# Binder replacements against a Mycoplasma nuclease

The target is the putative pre-16S rRNA nuclease from Mycoplasma pneumoniae.

Target sequence: MQYILGIDFGLKRIGTALVNTIDRFPSPFRVFAVQNNLQQAVNTLFKDLKQAGYELVQIVIGFPHFHYQSSIQVSIHKFVELIKTRFNVPVTLIDESGTTSEVKANLQELGLKNRTFKKAKDTLAATLILERFLNQQKPN

Starting binder: GLARLALDRLRAKVAARPYVDEDVLIDIQFFGNRLRERRPRAEPGSAEWLDLVEVYEEVARDKRAARREYARRLA

The two are predicted to dock like this:
């Protein structure tokens, strides 16, 4: 079973999601703490995926194009290089603009408190990053 | 079809939890919204379209049941 990994990168937390290449419905996976050590976070992500038995064929990383010289832009470039080195699969960058707002809109009907939303948002944002990737691969 | 397979995975994830919590509600709601967004892109009457319609109706029932159980646990 082959999978695509979606990543919502942040300075403190990395949200992840997975989609298998057969049903193409992304689902949340896990959040990984960065703890000022990107290499360790990448290694933990790699070990968790291997332990769970996920075979990756591609990785998709959300990229904030509108914050070009911010500290997060510098950190995400380093993160991308670490991912490319550790996983040895194709890596695609996807515009992540508005994913947090879209997650909030998706969950609005539930009436959940902001605390619950903050808990879930990173993996759901990663799920939407995968959805955007899949949509770019289809004619409209 | 493919939406059915995805629903089976969602139901297995939900069944593995000890009770209906906020994460269950979120997962079901989010999945249903993905189905709703995909349905207009499928050819009406096709196997894909029928699969999405059928699965969406099941998810709507799952959502109502989960919300009732969640509310009961909070009472």
């Amino acid at each position: 079973m082959q999978y695509i990994l979606g990543i919502d990168f942040g300075l403190k937390r990395i949200g992840t999601a997975l989609v298998n290449t057969i049903d193409r419905f992304p689902s949340p996976f896990r959040v990984f703490a960065v703890q000022n050590n990107l290499q360790q976070a990448v290694n933990t992500l790699f070990k968790d995926l291997k332990q769970a038995g996920y075979e990756l064929v591609q990785i998709v990383i959300g990229f904030p194009h509108f914050h070009y010289q911010s500290s997060i832009q510098v950190s995400i470039h380093k993160f991308v290089e670490l991912i490319k080195t550790r996983f040895n699969v194709p890596v695609t960058l996807i515009d992540e603009s508005g994913t947090t707002s879209e997650v909030k809109a998706n969950l609005q009907e539930l009436g959940l408190k902001n605390r619950t939303f903050k808990k879930a948002k990173d993996t759901l944002a990663a799920t939407l990053i995968l959805e955007r990737f899949l949509n770019q691969q289809k004619p409209n | 079809g493919l939406a059915r397979l995805a629903l089976d995975r969602l139901r297995a994830k939900v069944a593995a939890r000890p009770y209906v919590d906020e994460d269950v509600l979120i997962d079901i709601q989010f999945f249903g919204n993905r189905l709703r967004e995909r349905r207009p892109r499928a050819e009406p009457g096709s196997a894909e379209w029928l699969d999405l319609v059928e699965v969406y109706e099941e998810v709507a029932r799952d959502k109502r049941a989960a919300r009732r159980e969640y509310a009961r646990r909070l009472a």

All structures here are computed rather than measured, so read every effect on binding as a prediction.

## K13->L/E22->Q/R38->N

What happens when three charged binder residues in helices 1 and 2 become neutral?

K13->L/E22->Q/R38->N is predicted to weaken binding greatly, so the starting binder remains the working design. Binder R38 originally links to the target's R24 backbone, F25 and E131, while binder E22 meets target L112 and T116. The variant cannot be placed reliably, and no single replacement can be blamed.

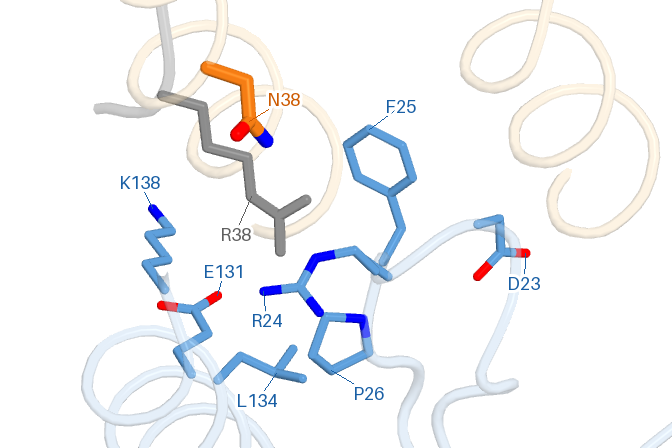
R38->N is shown near target R24, F25 and E131, with the old side chain gray, the new one orange and target residues blue. Here and below, any dashes link polar atoms that lie close in one sampled model; the discussion ignores those that don't recur across predictions.

## L2->A/Q29->F/E37->L

How does the binder fare with a trimmed side chain in helix 1 and a more hydrophobic helix 2?

Predicted binding weakens sharply with L2->A/Q29->F/E37->L, which is dropped. Beforehand, binder L2 rests against target D23, and binder Q29 hydrogen-bonds to target E109 and the N106 backbone. A phenylalanine side chain cannot make those bonds, but the variant's uncertain placement leaves the cause open.

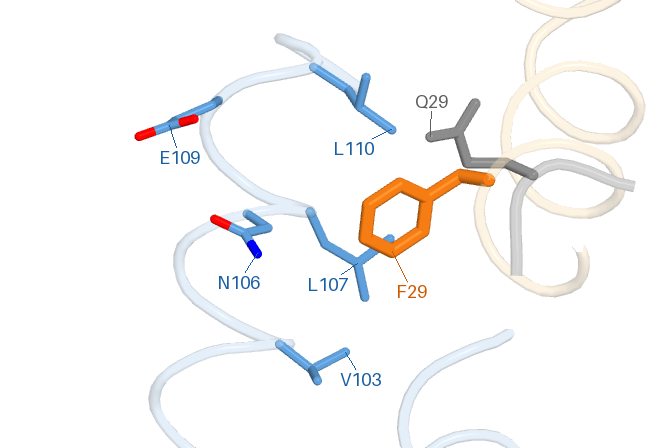
Q29->F is shown beside target N106, E109 and L110.

## R9->S

Does it matter whether binder position 9, in helix 1, holds arginine or serine?

R9->S is predicted to weaken binding, so arginine stays. It forms a salt bridge with target D23 and a hydrogen bond to the target's F25 backbone, whereas serine only grazes D23. This target loop probably favors a long, positive side chain.

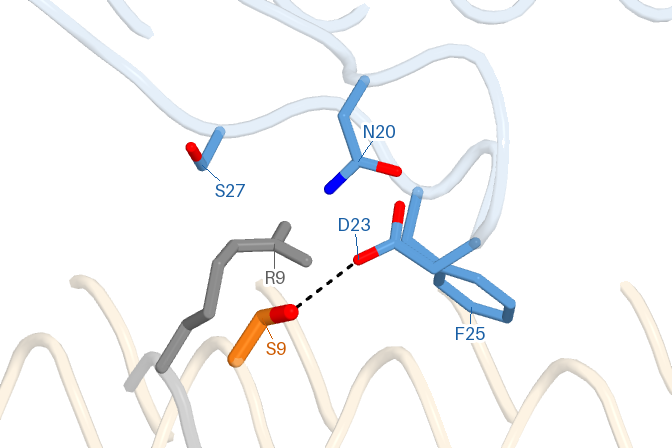
R9->S appears with target D23, F25 and S27.

## K13->R/N33->V/K63->F

What follows from one replacement in each binder helix?

K13->R/N33->V/K63->F is expected to weaken binding and is set aside. The side chains removed include binder N33, which hydrogen-bonds to target N106, and binder K63, which pairs with target E109. Losing the charge pair may matter, though there is no dependable model of the new complex.

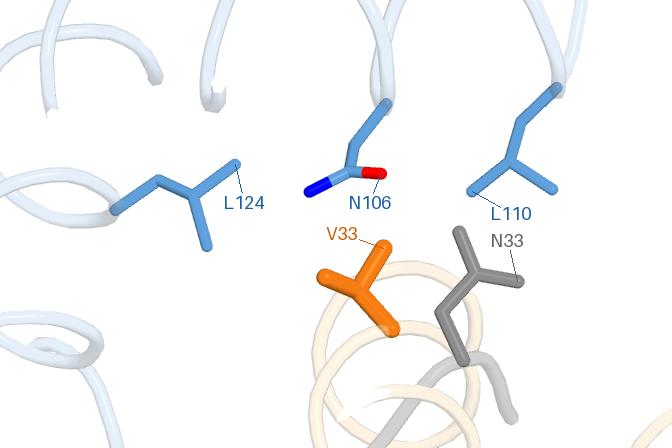
N33->V is drawn near target N106, L110 and L124.

## K13->R/F30->H/E37->L

What if the same arginine in helix 1 accompanies histidine and leucine in helix 2?

K13->R/F30->H/E37->L weakens predicted binding and is not kept. Binder F30 lies against target N106, L124, T127 and L128. Histidine may be too polar for that partly hydrophobic patch, but it is not tested alone and its contacts are unresolved.

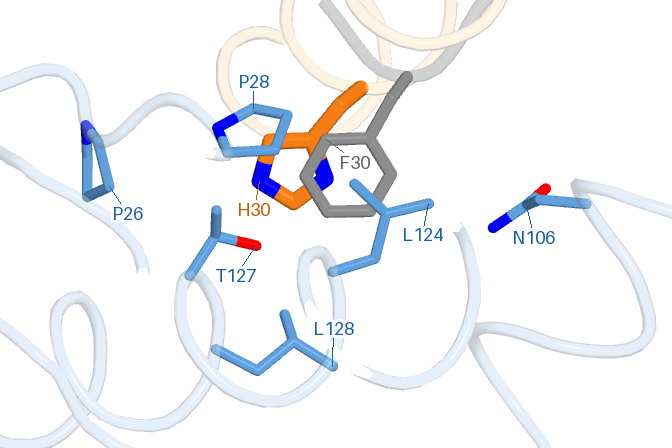
F30->H is shown among target N106, L124, T127 and L128.

## D23->Q/L52->M/R67->W

How does neutralizing an acid in helix 2 combine with methionine and tryptophan in helix 3?

D23->Q/L52->M/R67->W is predicted to weaken binding, leaving the working design unchanged. Binder D23 gives up its salt bridge to target K119, and neither Q23 nor M52 of the binder holds a lasting contact. Binder W67 gains packing against target L112, apparently too little to offset the losses.

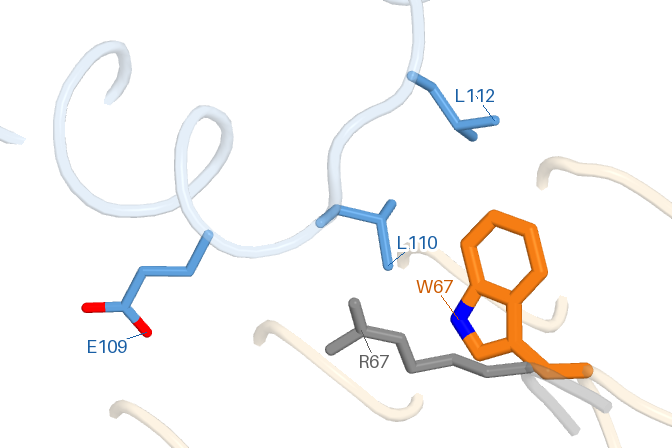
R67->W appears beside target E109, L110 and L112.

## F30->V/P40->G/V59->I

What comes of two smaller residues in helix 2 and a larger one in helix 3?

F30->V/P40->G/V59->I is predicted to strengthen binding and becomes the working design. Binder V30 touches target P26 and T127, a smaller footprint than phenylalanine's, while binder positions 40 and 59 have no stable target contact before or after. Valine may let the helix settle differently, though the other two replacements could contribute indirectly.

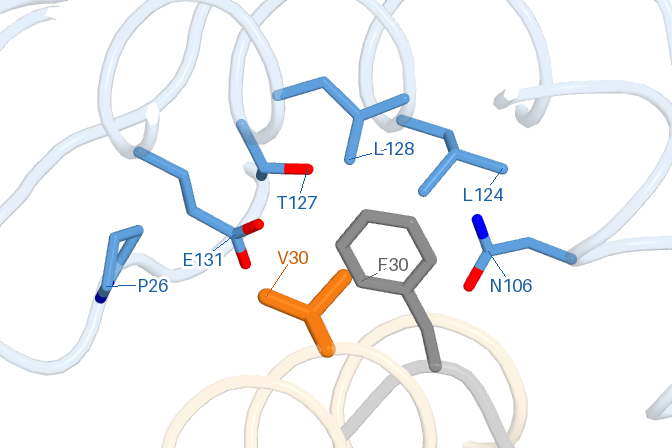
F30->V is drawn with target P26, L124 and T127.

## R9->P/N33->D/E37->P

How do binder helices 1 and 2 respond to two prolines and an aspartate?

R9->P/N33->D/E37->P greatly weakens predicted binding and is discarded. It removes side chains that bond to target D23, N106 and N135, and no reliable complex emerges. Proline also lacks the backbone hydrogen that helices depend on, so both helices may be distorted.

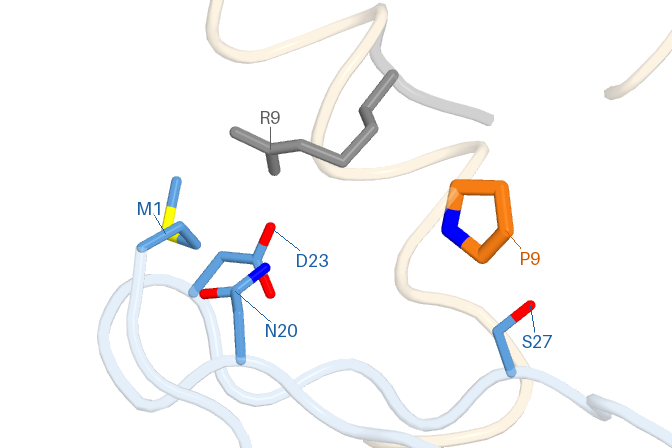
R9->P is shown near target D23 and S27, with the variant overlaid on the earlier design's pose.

## Q29->F

What does phenylalanine at binder position 29 do by itself?

Q29->F leaves predicted binding about the same, and glutamine is retained. Hydrogen bonds to target N106 and E109 give way to a ring lying against target N106, L107 and L110. On this mixed surface, hydrophobic contact seems to compensate for the polar bonds.

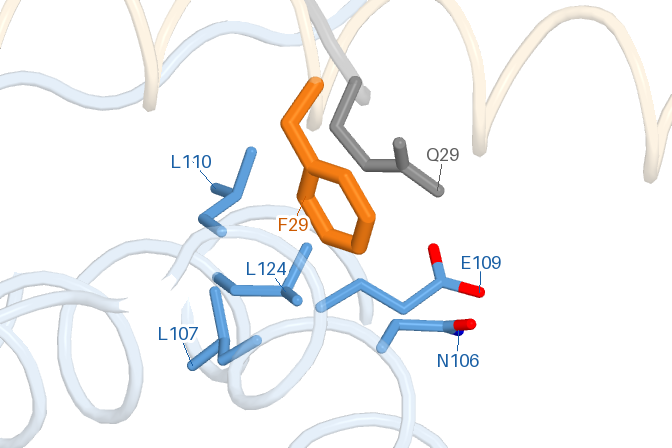
Q29->F appears among target N106, L107, E109 and L110.

## R67->M

What is the effect of methionine at binder position 67, in helix 3?

Binding is predicted to weaken with R67->M, so it is not adopted. Arginine hydrogen-bonds to the backbone of target L110, while methionine merely rests against that residue. Together with the earlier tryptophan variant, this suggests a preference for a hydrogen-bond donor here.

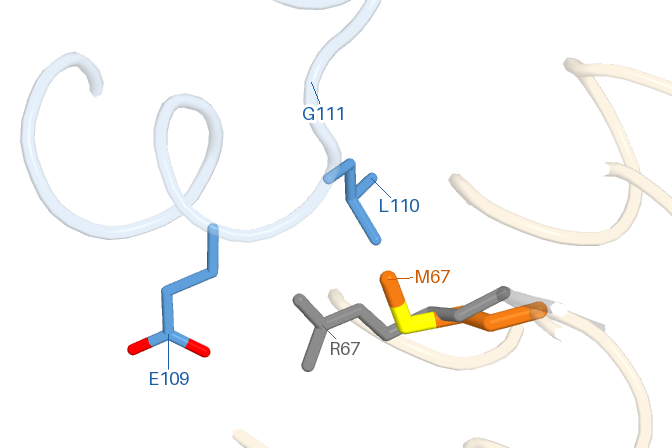
R67->M is drawn beside target E109, L110 and G111.

## R9->S/N33->V

What happens when serine in helix 1 is paired with valine in helix 2?

R9->S/N33->V is predicted to weaken binding markedly and is dropped. Binder S9 again forfeits the salt bridge to target D23, and binder V33 trades a hydrogen bond with target N106 for packing. Serine's earlier result makes it a likely contributor, but these contacts do not explain the larger loss.

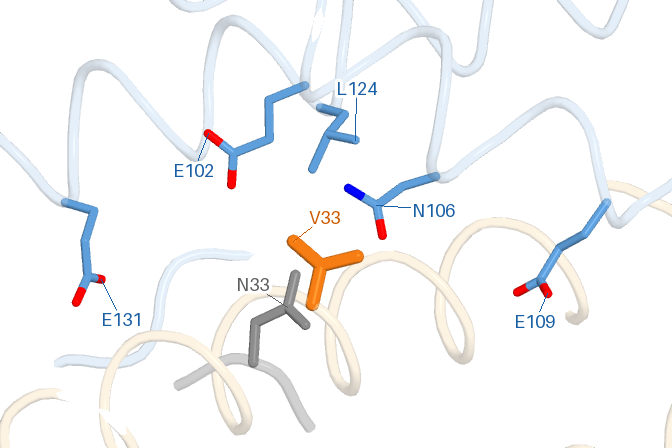
N33->V is shown near target E102, N106 and E109.

## L35->F/R38->Q/Y70->W

How do bulkier residues in helices 2 and 3 fare alongside glutamine at binder position 38?

A large weakening is predicted for L35->F/R38->Q/Y70->W, so the working design stands. In that design, binder L35 and R38 both touch target F25, and binder Y70 meets target L112. Shorter glutamine may miss the arginine's bonds to the target backbone at D23 and R24, or the rings may crowd the interface. The modeled complex is too uncertain to tell.

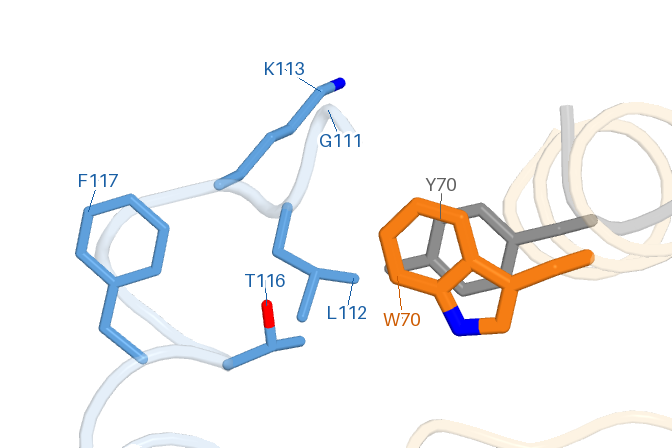
Y70->W appears with target L112, T116 and F117.

## R34->V/E37->L

What if two charged residues a turn apart in helix 2 become hydrophobic?

R34->V/E37->L strengthens predicted binding and is carried forward. Binder R34 sits near the positive target R24, and binder E37 near the negative target E131. In the variant, binder V34 still lies against target F25 and P26, while binder L37 only brushes target L128. Relief of repulsion plausibly outweighs the two old side chains' hydrogen bonds to target N135, although neither replacement is isolated.

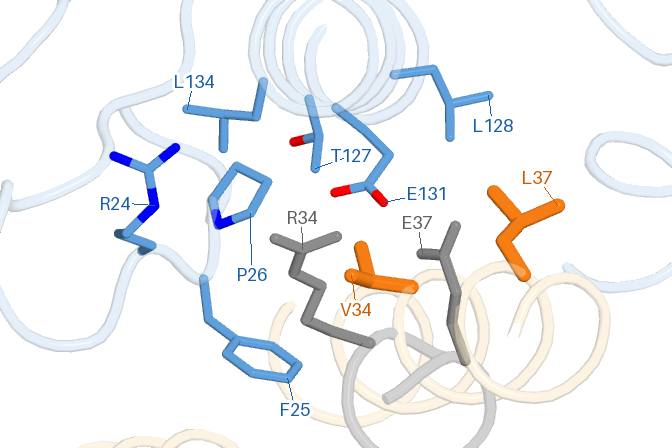
R34->V/E37->L is drawn with target R24, F25, P26, L128 and E131.

## N33->V

What does valine at binder position 33 do alone?

N33->V is predicted to strengthen binding and joins the working design. Valine nestles against target N106, and binder R36 takes over hydrogen bonding to that residue, so the binder seems to gain packing while keeping a polar link. The earlier losses involving this valine may reflect its companion replacements or the different background.

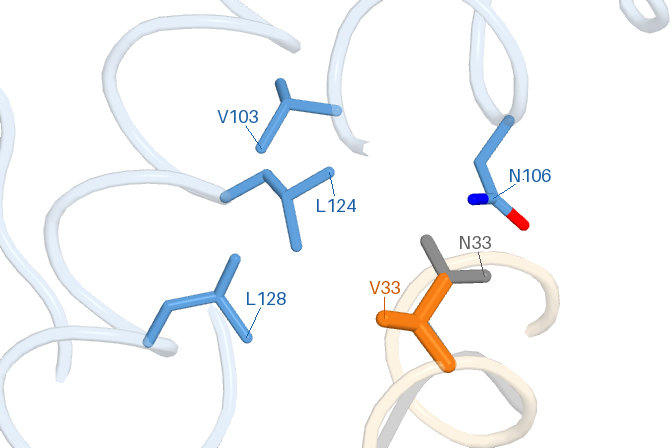
N33->V is shown beside target V103, N106 and L124.

## Q29->K/K63->R

How does binding respond to lysine in helix 2 and arginine in helix 3?

Q29->K/K63->R has essentially no predicted effect and is not retained. Binder K29 turns a hydrogen bond with target E109 into a salt bridge, and binder R63 preserves the existing bridge to the same acid. A second positive partner for one glutamate may add little.

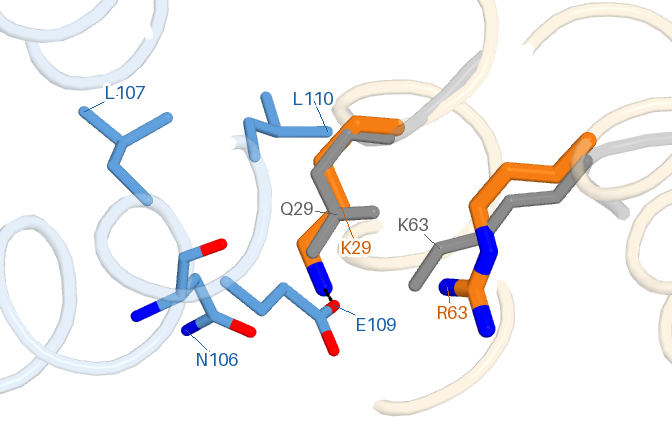
Q29->K/K63->R appears near target N106, E109 and L110.

## E22->M/R38->M/R41->L

What happens when charged residues toward both ends of helix 2 turn hydrophobic?

E22->M/R38->M/R41->L is expected to weaken binding severely and is set aside. Binder R38 and R41 both form salt bridges with target E131, and binder E22 hydrogen-bonds to target T116. Nonpolar side chains cannot reproduce these links, which may be why the variant finds no convincing placement.

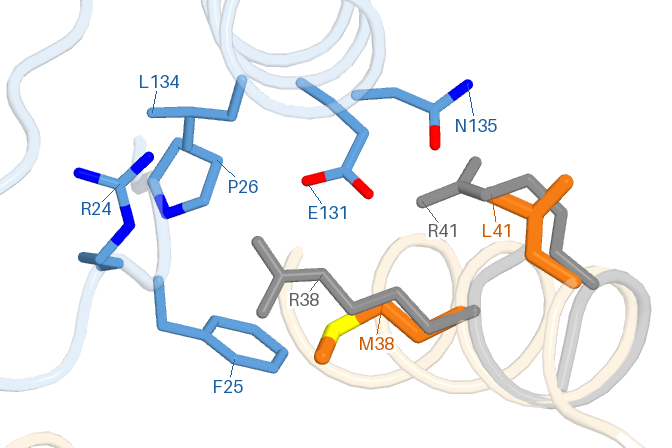
R38->M/R41->L is shown near target F25, E131 and N135, with the variant overlaid on the earlier design's pose.

## Q29->F/R41->A/Y70->R

How does phenylalanine at binder position 29 fare with alanine in helix 2 and arginine in helix 3?

Q29->F/R41->A/Y70->R sharply weakens predicted binding and is discarded. The binder docks differently, moving position 29 from target E109 and L110 to target F25. Binder A41 loses arginine's links to target E131 and N135, a plausible cause, since Q29->F alone was neutral earlier and binder position 70 has no lasting contact in either design.

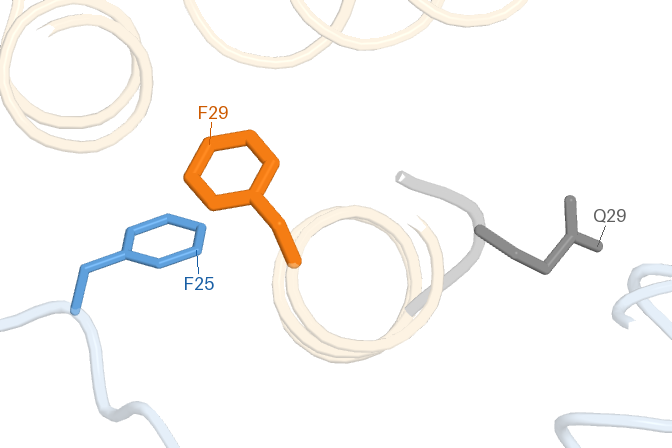
Q29->F is drawn with target F25, with the earlier binder overlaid on the variant's pose.

## R9->H/D27->V/V30->F

What if phenylalanine returns to binder position 30, together with histidine at 9 and valine at 27?

R9->H/D27->V/V30->F is predicted to weaken binding and is not kept. Binder F30 extends its reach to target L107, A120 and T123, and binder V27 settles against target P28. Binder H9, however, offers target D23 a hydrogen bond in place of a salt bridge. Broader packing does not guarantee a better prediction.

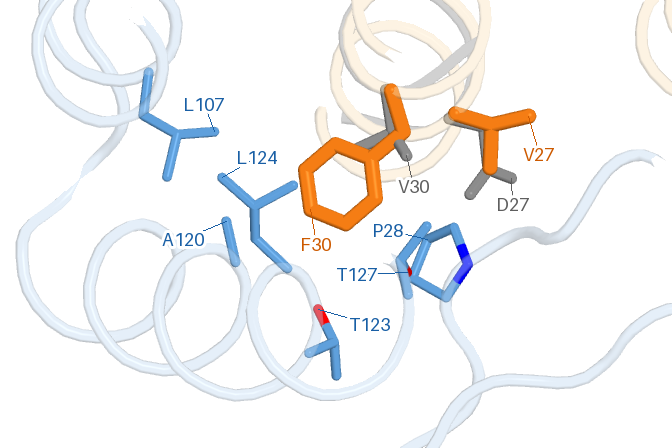
D27->V/V30->F appears among target P28, L107, L124 and T127.

## E22->N/V33->S

What do two smaller, polar side chains do in helix 2?

Predicted binding weakens with E22->N/V33->S, so neither is adopted. Binder N22 still touches target L112 and T116 but lacks the hydrogen bond to T116. Binder S33 scarcely reaches target N106, which also loses its bond to binder R36. Either replacement could be responsible.

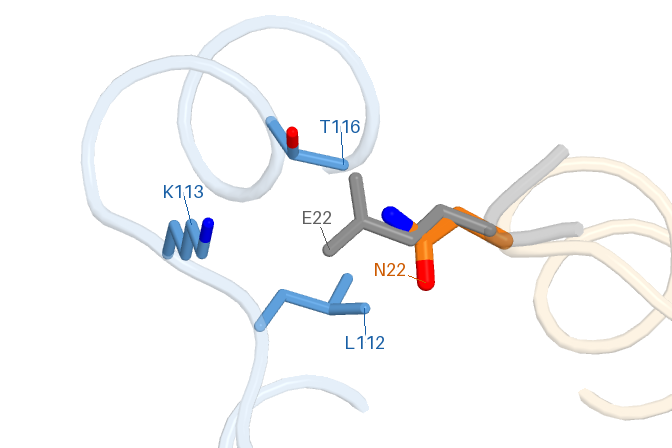
E22->N is shown beside target L112, K113 and T116.

## What this target wants from a binder

The best design carries F30->V/N33->V/R34->V/E37->L/P40->G/V59->I. Its interface is modeled with confidence, and it is predicted to bind far more strongly than the starting binder.

Final binder: GLARLALDRLRAKVAARPYVDEDVLIDIQVFGVVLRLRRGRAEPGSAEWLDLVEVYEEIARDKRAARREYARRLA

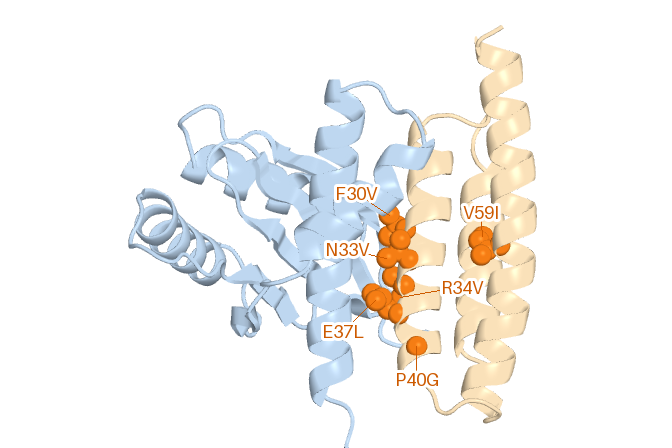
The final complex shows the target in pale blue and the binder in pale orange, with side chains that differ from the start as orange spheres.

The predictions favor compact hydrophobic residues in the middle of binder helix 2. Binder V30 meets target P28, L124 and T127, binder V33 meets target N106, and binder V34 joins A6, F31 and L35 around target F25. Of the three valines, only V33 is tested alone.

Around this center, they favor long polar side chains with matching partners: binder R9 for target D23, binder R38 and R41 for target E131, and binder E22 for target T116. Binder K63 supplies a positive charge for target E109, and binder R67 donates a hydrogen bond to the nearby target backbone. Single replacements support R9 and R67, while evidence for the rest comes from combinations. Binder position 29 is more tolerant, accepting glutamine, phenylalanine or lysine in the right background.

The predictions argue against stripping away those outer polar links, introducing prolines into the contacting helices, or placing like charges beside target R24 and E131.